Designing a nanobody against a CUT domain protein

How does a binder cover a surface where oily and charged groups lie side by side? The site on this target, a CUT domain-containing protein from Lophotrochozoa, is mostly helical and mixes phenylalanines and aliphatic side chains with lysine, arginine and aspartates. Burying nonpolar surface is generally favorable, but a polar group that loses its water needs a new partner.

Target sequence: QQHLEAHLNISTEELVKRVREFLGRFSISQRLFGEKVLGLSQGSVSDLLARPKPWCVLTQKGREPFARMKMFLEDQDG

Starting nanobody (VHH): QVQLVESGGGMVQPGGSLRLSCAASGFVFILYPMSWVRRAPGKGPEWVSTIYLSPGSVNYADSVKGRFTISRDNAKNTLYLQMNSLKPEDTALYYCAATLKVVGEYHWGQGTQVTVSS

Structure prediction before any mutation:
């Protein structure tokens, strides 16, 4: 099984804000983004984007979607 | 199932132009950075250009800068490469590629042949 590791502390609030702005700007549904990029159901991605917990209180598993968000946004910054 | 189908290749004289297209299906096109990669006879793959979703975010290999223009139409799920001022060294099989690094997806088409000769 593959695991994503984050090397940096990140503000989950700021990251989610950037993701929401990106999805809105390009009319990408939260469902498709969550399923394809985050591996999360629509309900889970909606909750995570609406109420992100601070990085410092998250478990390693709970951090994975945020690390994926950061990786996705960086992949778009060619 | 993911499909990338390139078209628009052909034979052209030096100094000529061609426009390549890549029709994409089976994935959420708008989420993927898209690239052109070429393979000349007897040589390994050479990256040509990449276009991202972010406006104005394009990169080119030095060998094609100023001559090639990459573009995409997200509504039509199509990637393009406008090739101008073609040279014999541009002769190659041109592949369309879609890459989404966060999930480890790398997809390639079967290529379209471009031949530049007198």
């Amino acid at each position: 099984q593959q695991h994503l590791e984050a090397h940096l502390n990140i503000s989950t609030e700021e990251l989610v804000k950037r993701v929401r702005e990106f999805l809105g700007r390009f009319s990408i549904s939260q469902r498709l983004f969550g399923e394809k990029v985050l591996g999360l159901s629509q309900g889970s991605v909606s909750d995570l984007l609406a109420r992100p917990k601070p990085w410092c209180v998250l478990t390693q598993k709970g951090r994975e979607p945020f690390a994926r968000m950061k990786m996705f946004l960086e992949d778009q910054d060619g | 199932q993911v499909q990338l189908v390139e078209s628009g290749g052909g034979m052209v004289q030096p100094g000529g132009s061609l426009r390549l297209s890549c029709a994409a299906s089976g994935f959420v096109f708008i989420l993927y950075p898209m690239s052109w990669v070429r393979r000349a006879p007897g040589k390994g793959p050479e990256w040509v250009s990449t276009i991202y979703l972010s406006p104005g975010s394009v990169n080119y290999a030095d060998s094609v800068k100023g001559r090639f223009t990459i573009s995409r139409d997200n509504a039509k799920n199509t990637l393009y490469l406008q090739m101008n001022s073609l040279k014999p060294e541009d002769t190659a099989l041109y592949y369309c590629a879609a890459t989404l690094k966060v999930v480890g997806e790398y997809h390639w088409g079967q290529g379209t042949q471009v031949t530049v000769s007198s």

All structures and outcomes here are computed predictions, untested by experiment. Residues are numbered sequentially along each chain, not by an antibody scheme. Mutations fall in the nanobody's binding loops, CDR1 to CDR3. Each mutant is made from and compared with the baseline, the best design so far, which begins as the starting nanobody.

1. Q: What does Val102→Thr in CDR3 do? A: It gives a far poorer predicted binder, and the baseline stays. Val102 rests against target Val37, Arg68 and Met71, whereas the mutant cannot be placed reliably. Threonine has nearly valine's shape but swaps a methyl for a hydroxyl, which probably sits badly among nonpolar groups.

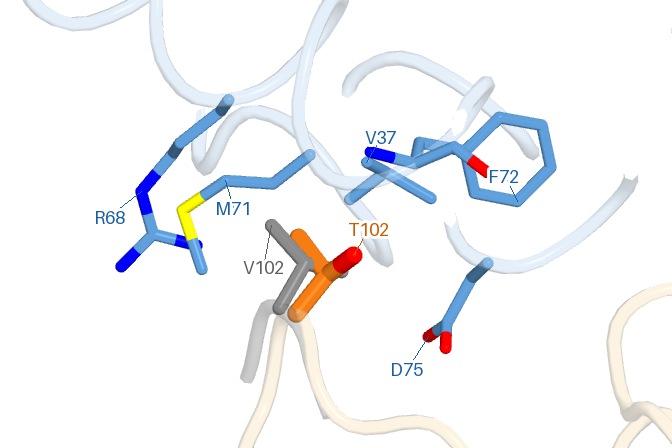
Val102→Thr, with the old side chain in gray, the new one in orange, and target Val37, Arg68, Met71, Phe72 and Asp75 in blue. Dashes in these pictures mark polar contacts in a single prediction; the description keeps to bonds found in a majority of the models.

2. Q: How does Val102→Ile fare? A: It ranks lower and is dropped. Valine's contacts with target Val37, Arg68 and Met71 give way to an uncertain binding mode. Isoleucine is nonpolar and only one carbon larger, which suggests that size matters here too.

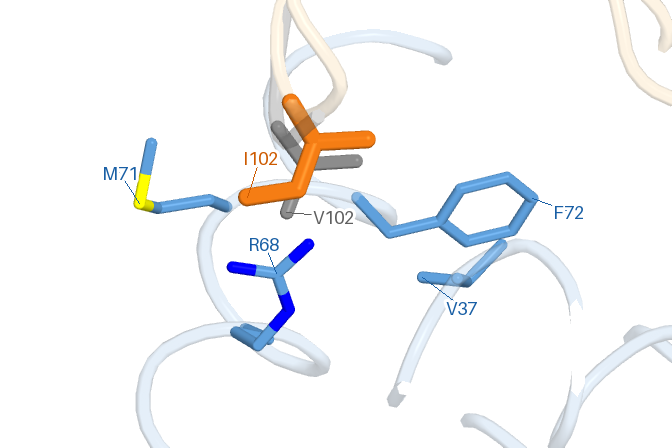
Val102→Ile beside target Val37, Arg68, Met71 and Phe72.

3. Q: What follows from Pro55→Gly in CDR2? A: The ranking hardly moves, so proline stays. Pro55 lies against target Arg25, while glycine only grazes target Phe26. Binder Ile30 gains contact with that phenylalanine, and binder Leu31 loses its backbone hydrogen bond to target Gln76. Proline's rigid ring seems dispensable.

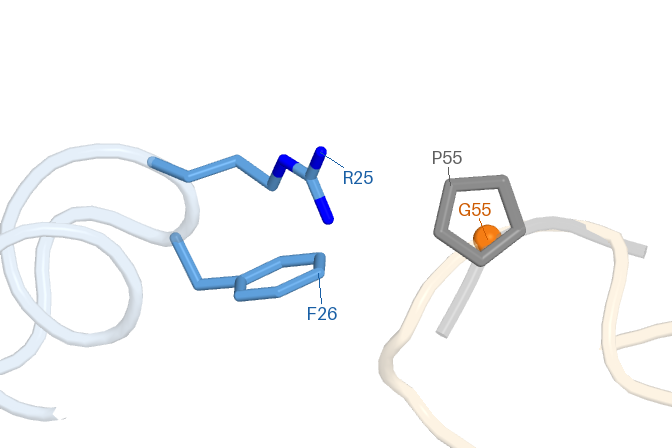
Pro55→Gly with target Arg25 and Phe26.

4. Q: What about Ile30→Tyr in CDR1? A: It comes out far behind in the prediction and is discarded. Ile30 makes an aliphatic contact with target Ile28, but no dependable complex emerges with tyrosine. The ring may be too bulky, or its hydroxyl too polar, for this spot.

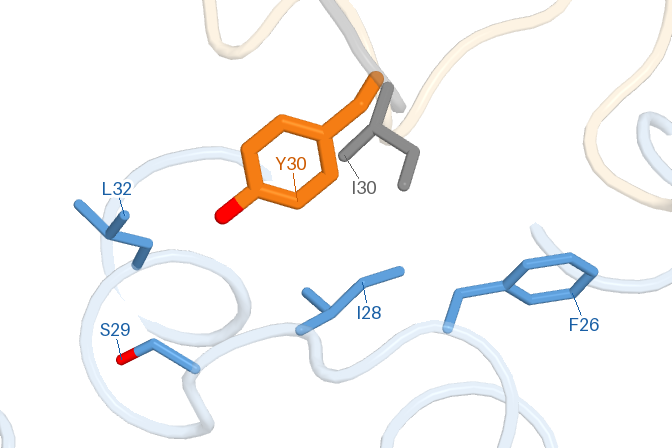
Ile30→Tyr near target Phe26, Ile28, Ser29 and Leu32.

5. Q: How does Tyr52→Asn/Leu100→Phe/Lys101→His, spanning CDR2 and CDR3, compare? A: It ranks far lower, and none of it is kept. In the baseline, Tyr52 covers target Asp75, Gln76 and Gly78, and Leu100 meets target Lys36 and Phe72. Lys101 lies against target Asp75 and hydrogen-bonds to it through its own backbone. The mutant has no trustworthy placement, and the loss cannot be assigned to any one mutation.

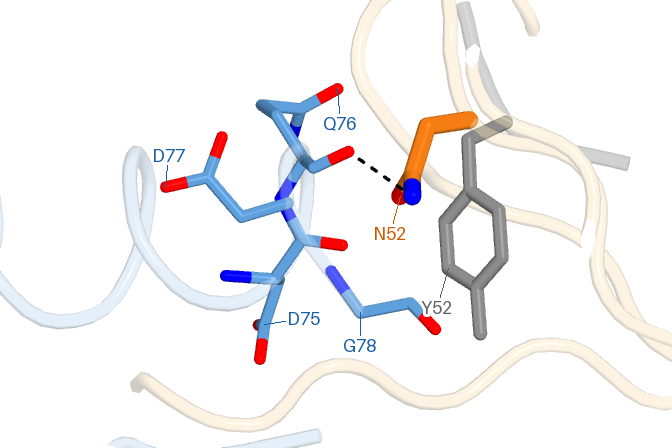
Tyr52→Asn with target Asp75, Gln76, Asp77 and Gly78.

6. Q: What happens with Val102→Lys? A: The mutant is a far poorer predicted binder, so valine remains. Its position on the target is unresolved. Valine's neighbors are target Val37, Arg68 and Met71, so lysine would plausibly bring a long, positive side chain into a largely nonpolar spot beside another positive charge.

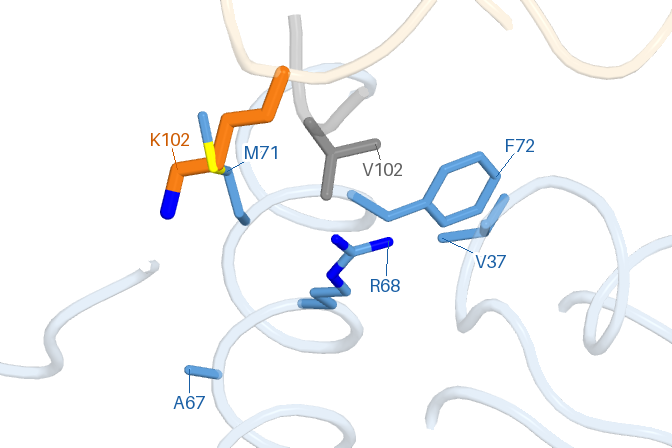
Val102→Lys overlaid on the baseline pose, with target Val37, Ala67, Arg68, Met71 and Phe72.

7. Q: How does Pro33→Thr/Leu53→Ile/Ser57→Asn, spanning CDR1 and CDR2, compare? A: It ranks higher and becomes the baseline. Ile53 keeps leucine's contact with target Phe22 and its backbone hydrogen bond to target Gln76, but trades target Phe26 for packing against Phe72 and Gln76. Asn57 hydrogen-bonds to the backbone of target Gln76, a residue serine only brushed. Thr33, like proline, scarcely reaches the target. Binder Leu31 and Ser54 lose their hydrogen bonds to Gln76. The new packing and the asparagine bond may both help, but their effects cannot be separated.

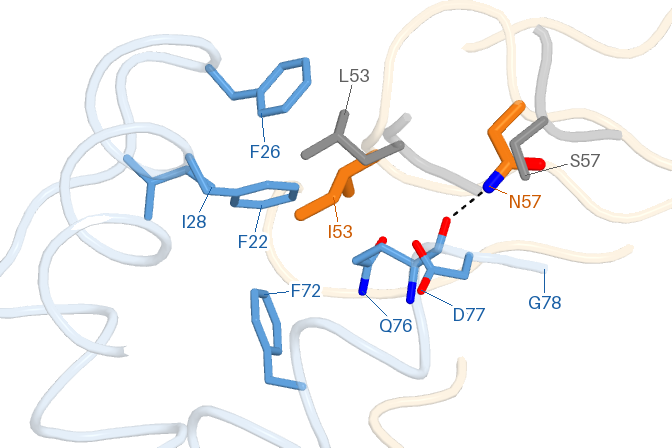
Leu53→Ile/Ser57→Asn among target Phe22, Phe26, Ile28, Phe72 and Gln76.

8. Q: What does Tyr32→Glu in CDR1 do? A: It falls far behind in the prediction and is set aside. Tyr32 both lies along target Lys36 and hydrogen-bonds to it, while the mutant finds no convincing placement. Glutamate could in principle pair with lysine, but a charge apparently cannot replace the ring's broad surface.

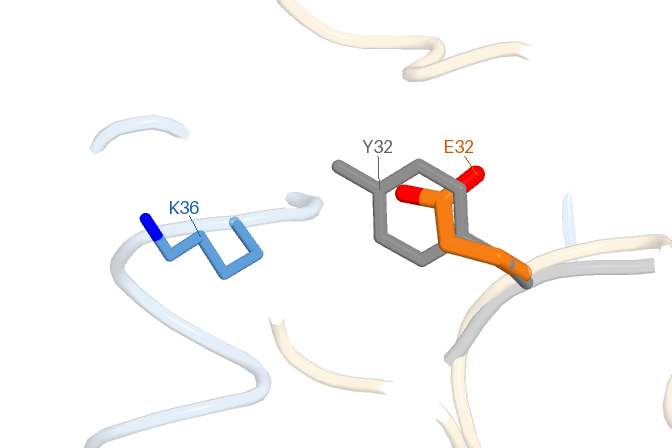
Tyr32→Glu beside target Lys36.

9. Q: How does Val102→Ile fare on the current baseline? A: It again ranks lower, and valine stays. Here both side chains contact target Arg68 and Met71, but in the mutant binder Tyr52 loses its packing against target Asp75. The extra carbon may nudge other parts of the interface out of place.

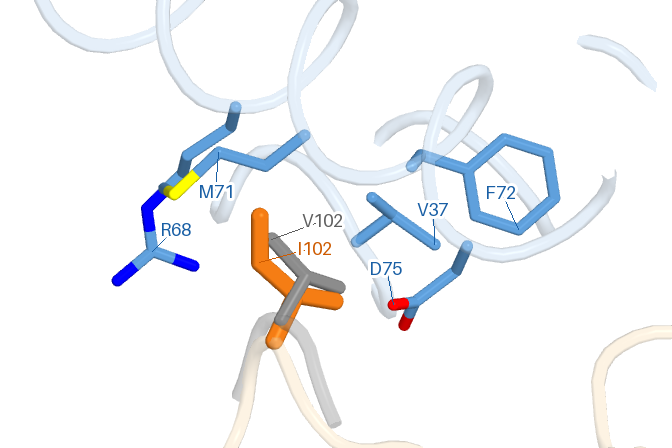
Val102→Ile with target Val37, Arg68, Met71, Phe72 and Asp75.

10. Q: What comes of Ile53→Trp in CDR2? A: It finishes about level, so isoleucine is retained. Tryptophan preserves the interactions with target Phe22 and Gln76 and exchanges target Phe72 for Phe26. Binder Ile30 and Leu31 now reach target Phe22, and binder Thr33 hydrogen-bonds to Gln76. However, packing is lost between binder Leu31 and target Ile28, and between binder Tyr32 and target Lys36. Gains and losses seem to cancel.

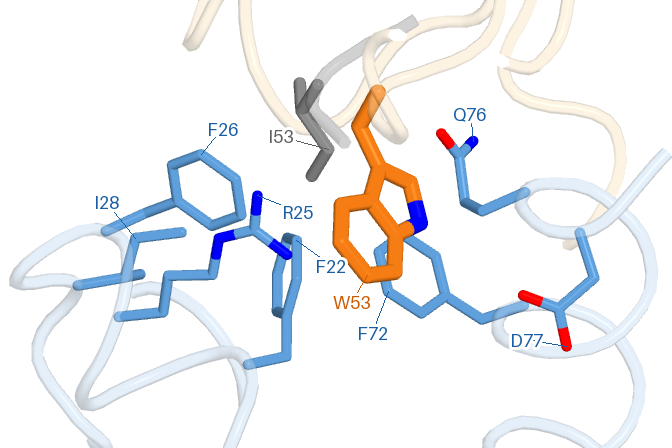
Ile53→Trp among target Phe22, Phe26, Ile28, Phe72 and Gln76.

11. Q: What about Tyr52→Arg in CDR2? A: This is a better predicted binder and the new baseline. Like tyrosine, arginine rests on target Gln76 and Gly78, but it replaces packing against target Asp75 with a hydrogen bond to that residue's backbone. Its positive charge probably also suits a stretch of target carrying Asp75 and Asp77.

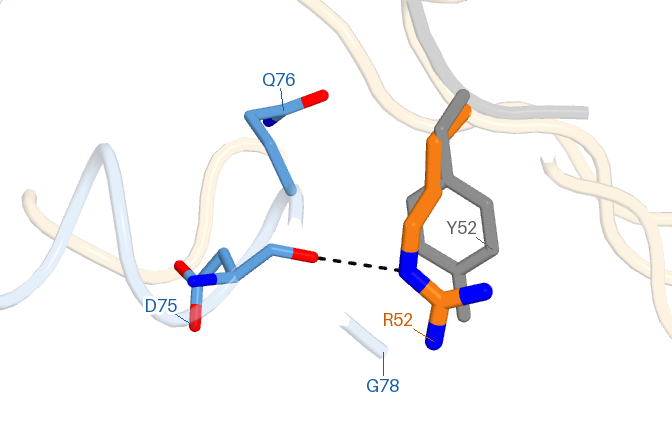
Tyr52→Arg with target Asp75, Gln76 and Gly78.

12. Q: Where does Arg52→Glu land? A: It ranks far lower, and arginine stays. The hydrogen bond and packing disappear, leaving only glancing contact with target Asp75 and Gln76. Glutamate cannot donate a hydrogen bond to a backbone carbonyl, and the acidic stretch likely repels it.

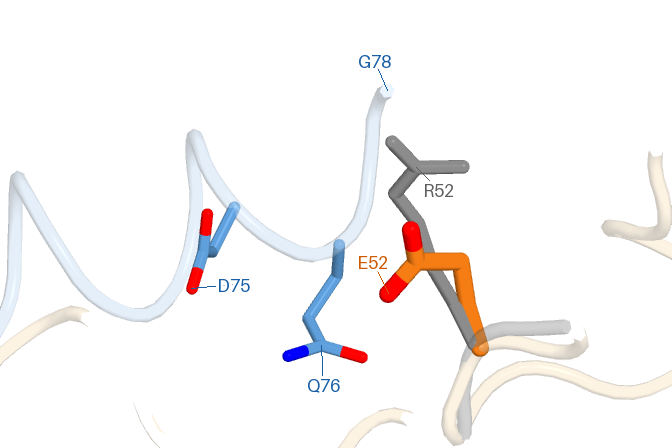
Arg52→Glu beside target Asp75, Gln76 and Gly78.

13. Q: What happens with Arg52→Asn? A: It comes out behind in the prediction and is not kept. Asparagine hydrogen-bonds to the backbones of target Asp75 and Gln76 and still lies against Gln76, but lacks arginine's contact with target Gly78. Hydrogen bonding alone seems insufficient, which points to arginine's reach or charge.

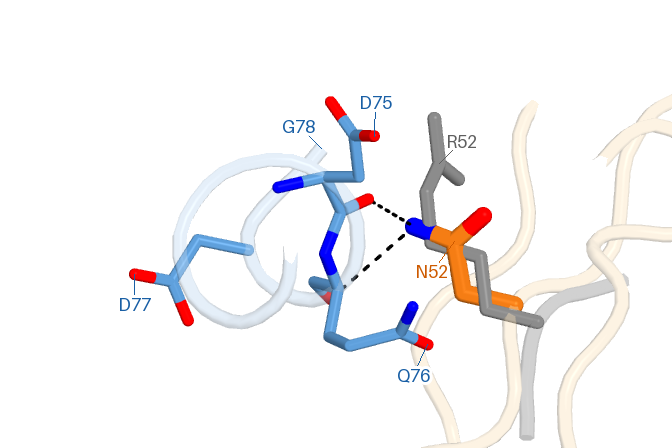
Arg52→Asn near target Asp75, Gln76, Asp77 and Gly78.

14. Q: What does Val103→Gly in CDR3 do? A: The result is a far poorer predicted binder, leaving the baseline unchanged. Val103 leans on target Val37, whereas glycine makes no lasting contact. Target Asp75 gains a hydrogen bond from binder Thr33 but loses packing from binder Lys101. Lost nonpolar surface and a floppier loop are both plausible causes.

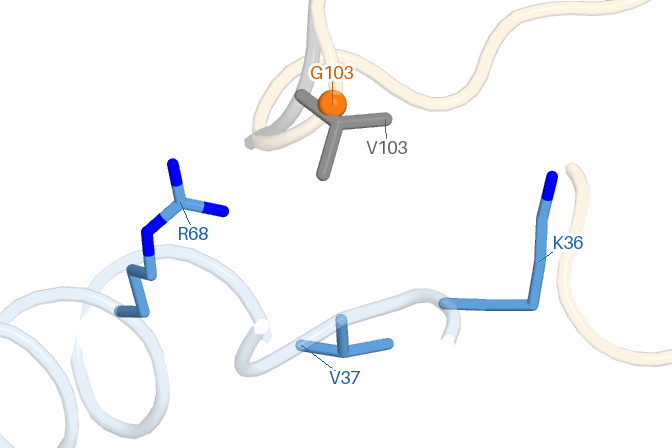
Val103→Gly with target Lys36, Val37 and Arg68.

15. Q: How does Val102→Leu fare? A: It ranks far lower and is dropped. Leucine retains valine's contacts with target Arg68 and Met71, but not Val37. Binder Leu100 also loses its packing against target Phe72, as does binder Lys101 against target Asp75. A longer side chain that branches farther out may shift the neighboring part of CDR3.

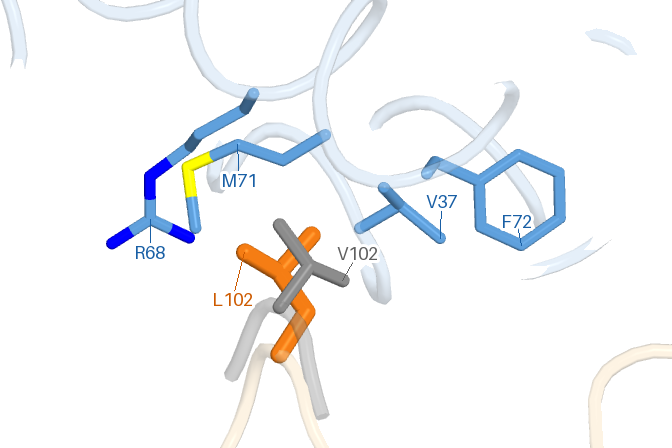
Val102→Leu among target Val37, Arg68, Met71 and Phe72.

16. Q: What follows from Ser54→Asp in CDR2? A: It comes out ahead in the prediction and becomes the baseline. Serine only skims target Phe26, while aspartate settles against it. Binder Ile30 loses its contact with that ring, and binder Thr33 gains a hydrogen bond to target Gln76. A carboxylate is an unusual partner for phenylalanine, so the contacts explain the gain only in part.

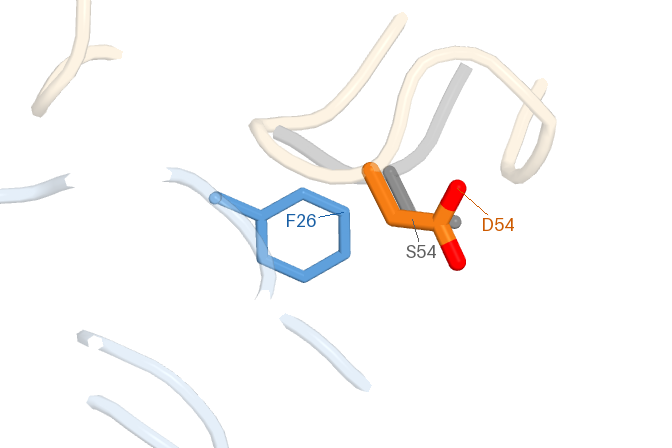
Ser54→Asp beside target Phe26.

17. Q: Where does Tyr32→Phe land? A: It ranks about the same, and tyrosine stays. Phenylalanine gives up the hydrogen bond to target Lys36 but still lies along its side chain. Together with the glutamate mutant, this suggests that the ring matters more than the hydroxyl.

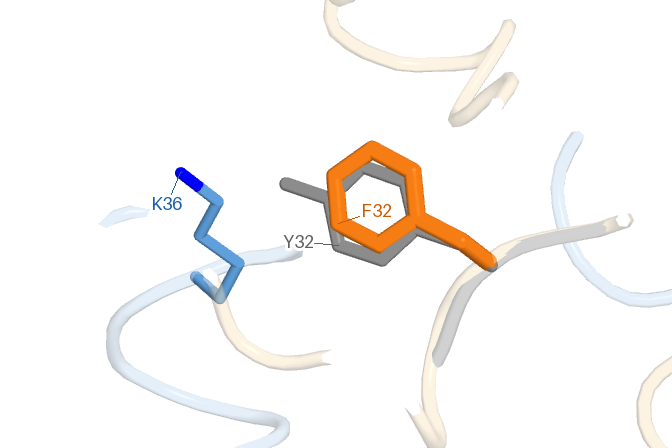
Tyr32→Phe with target Lys36.

The best design overall carries Pro33→Thr/Tyr52→Arg/Leu53→Ile/Ser54→Asp/Ser57→Asn, from mutants 7, 11 and 16. It ranks far higher than the starting nanobody, and its interface is predicted with confidence.

Final sequence: QVQLVESGGGMVQPGGSLRLSCAASGFVFILYTMSWVRRAPGKGPEWVSTIRIDPGNVNYADSVKGRFTISRDNAKNTLYLQMNSLKPEDTALYYCAATLKVVGEYHWGQGTQVTVSS

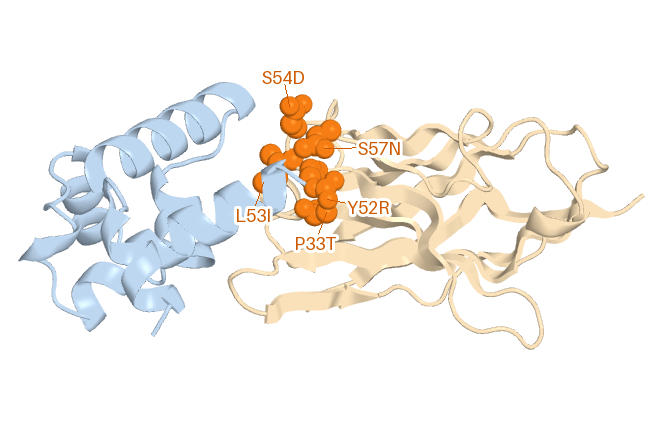
The whole final complex, with the target in pale blue, the binder in pale orange and the side chains that differ from the start as orange spheres.

What does this target want from a binder? The predictions favor a closely fitted, nonpolar tip on CDR3. Binder Leu100 meets target Lys36, Val37 and Phe72, binder Val102 meets target Val37, Arg68 and Met71, and binder Val103 adds to the cover on Val37. Position 102 appears to need a small, nonpolar side chain, since valine outranks threonine, isoleucine, leucine and lysine. Target Lys36 is well served by an aromatic ring at binder position 32, and it also forms a salt bridge with binder Glu105, which no mutant tests.

In CDR2, the predictions favor arginine at position 52 against the target's acidic stretch, a hydrophobe such as isoleucine or tryptophan at 53 among the target's phenylalanines, and aspartate over serine at 54. Binder Thr33 and Asn57 supply hydrogen bonds to target Gln76, though their individual worth is unknown.

The predictions argue against glutamate at binder positions 32 and 52, tyrosine in place of Ile30, glycine at 103, and added bulk or polarity at 102.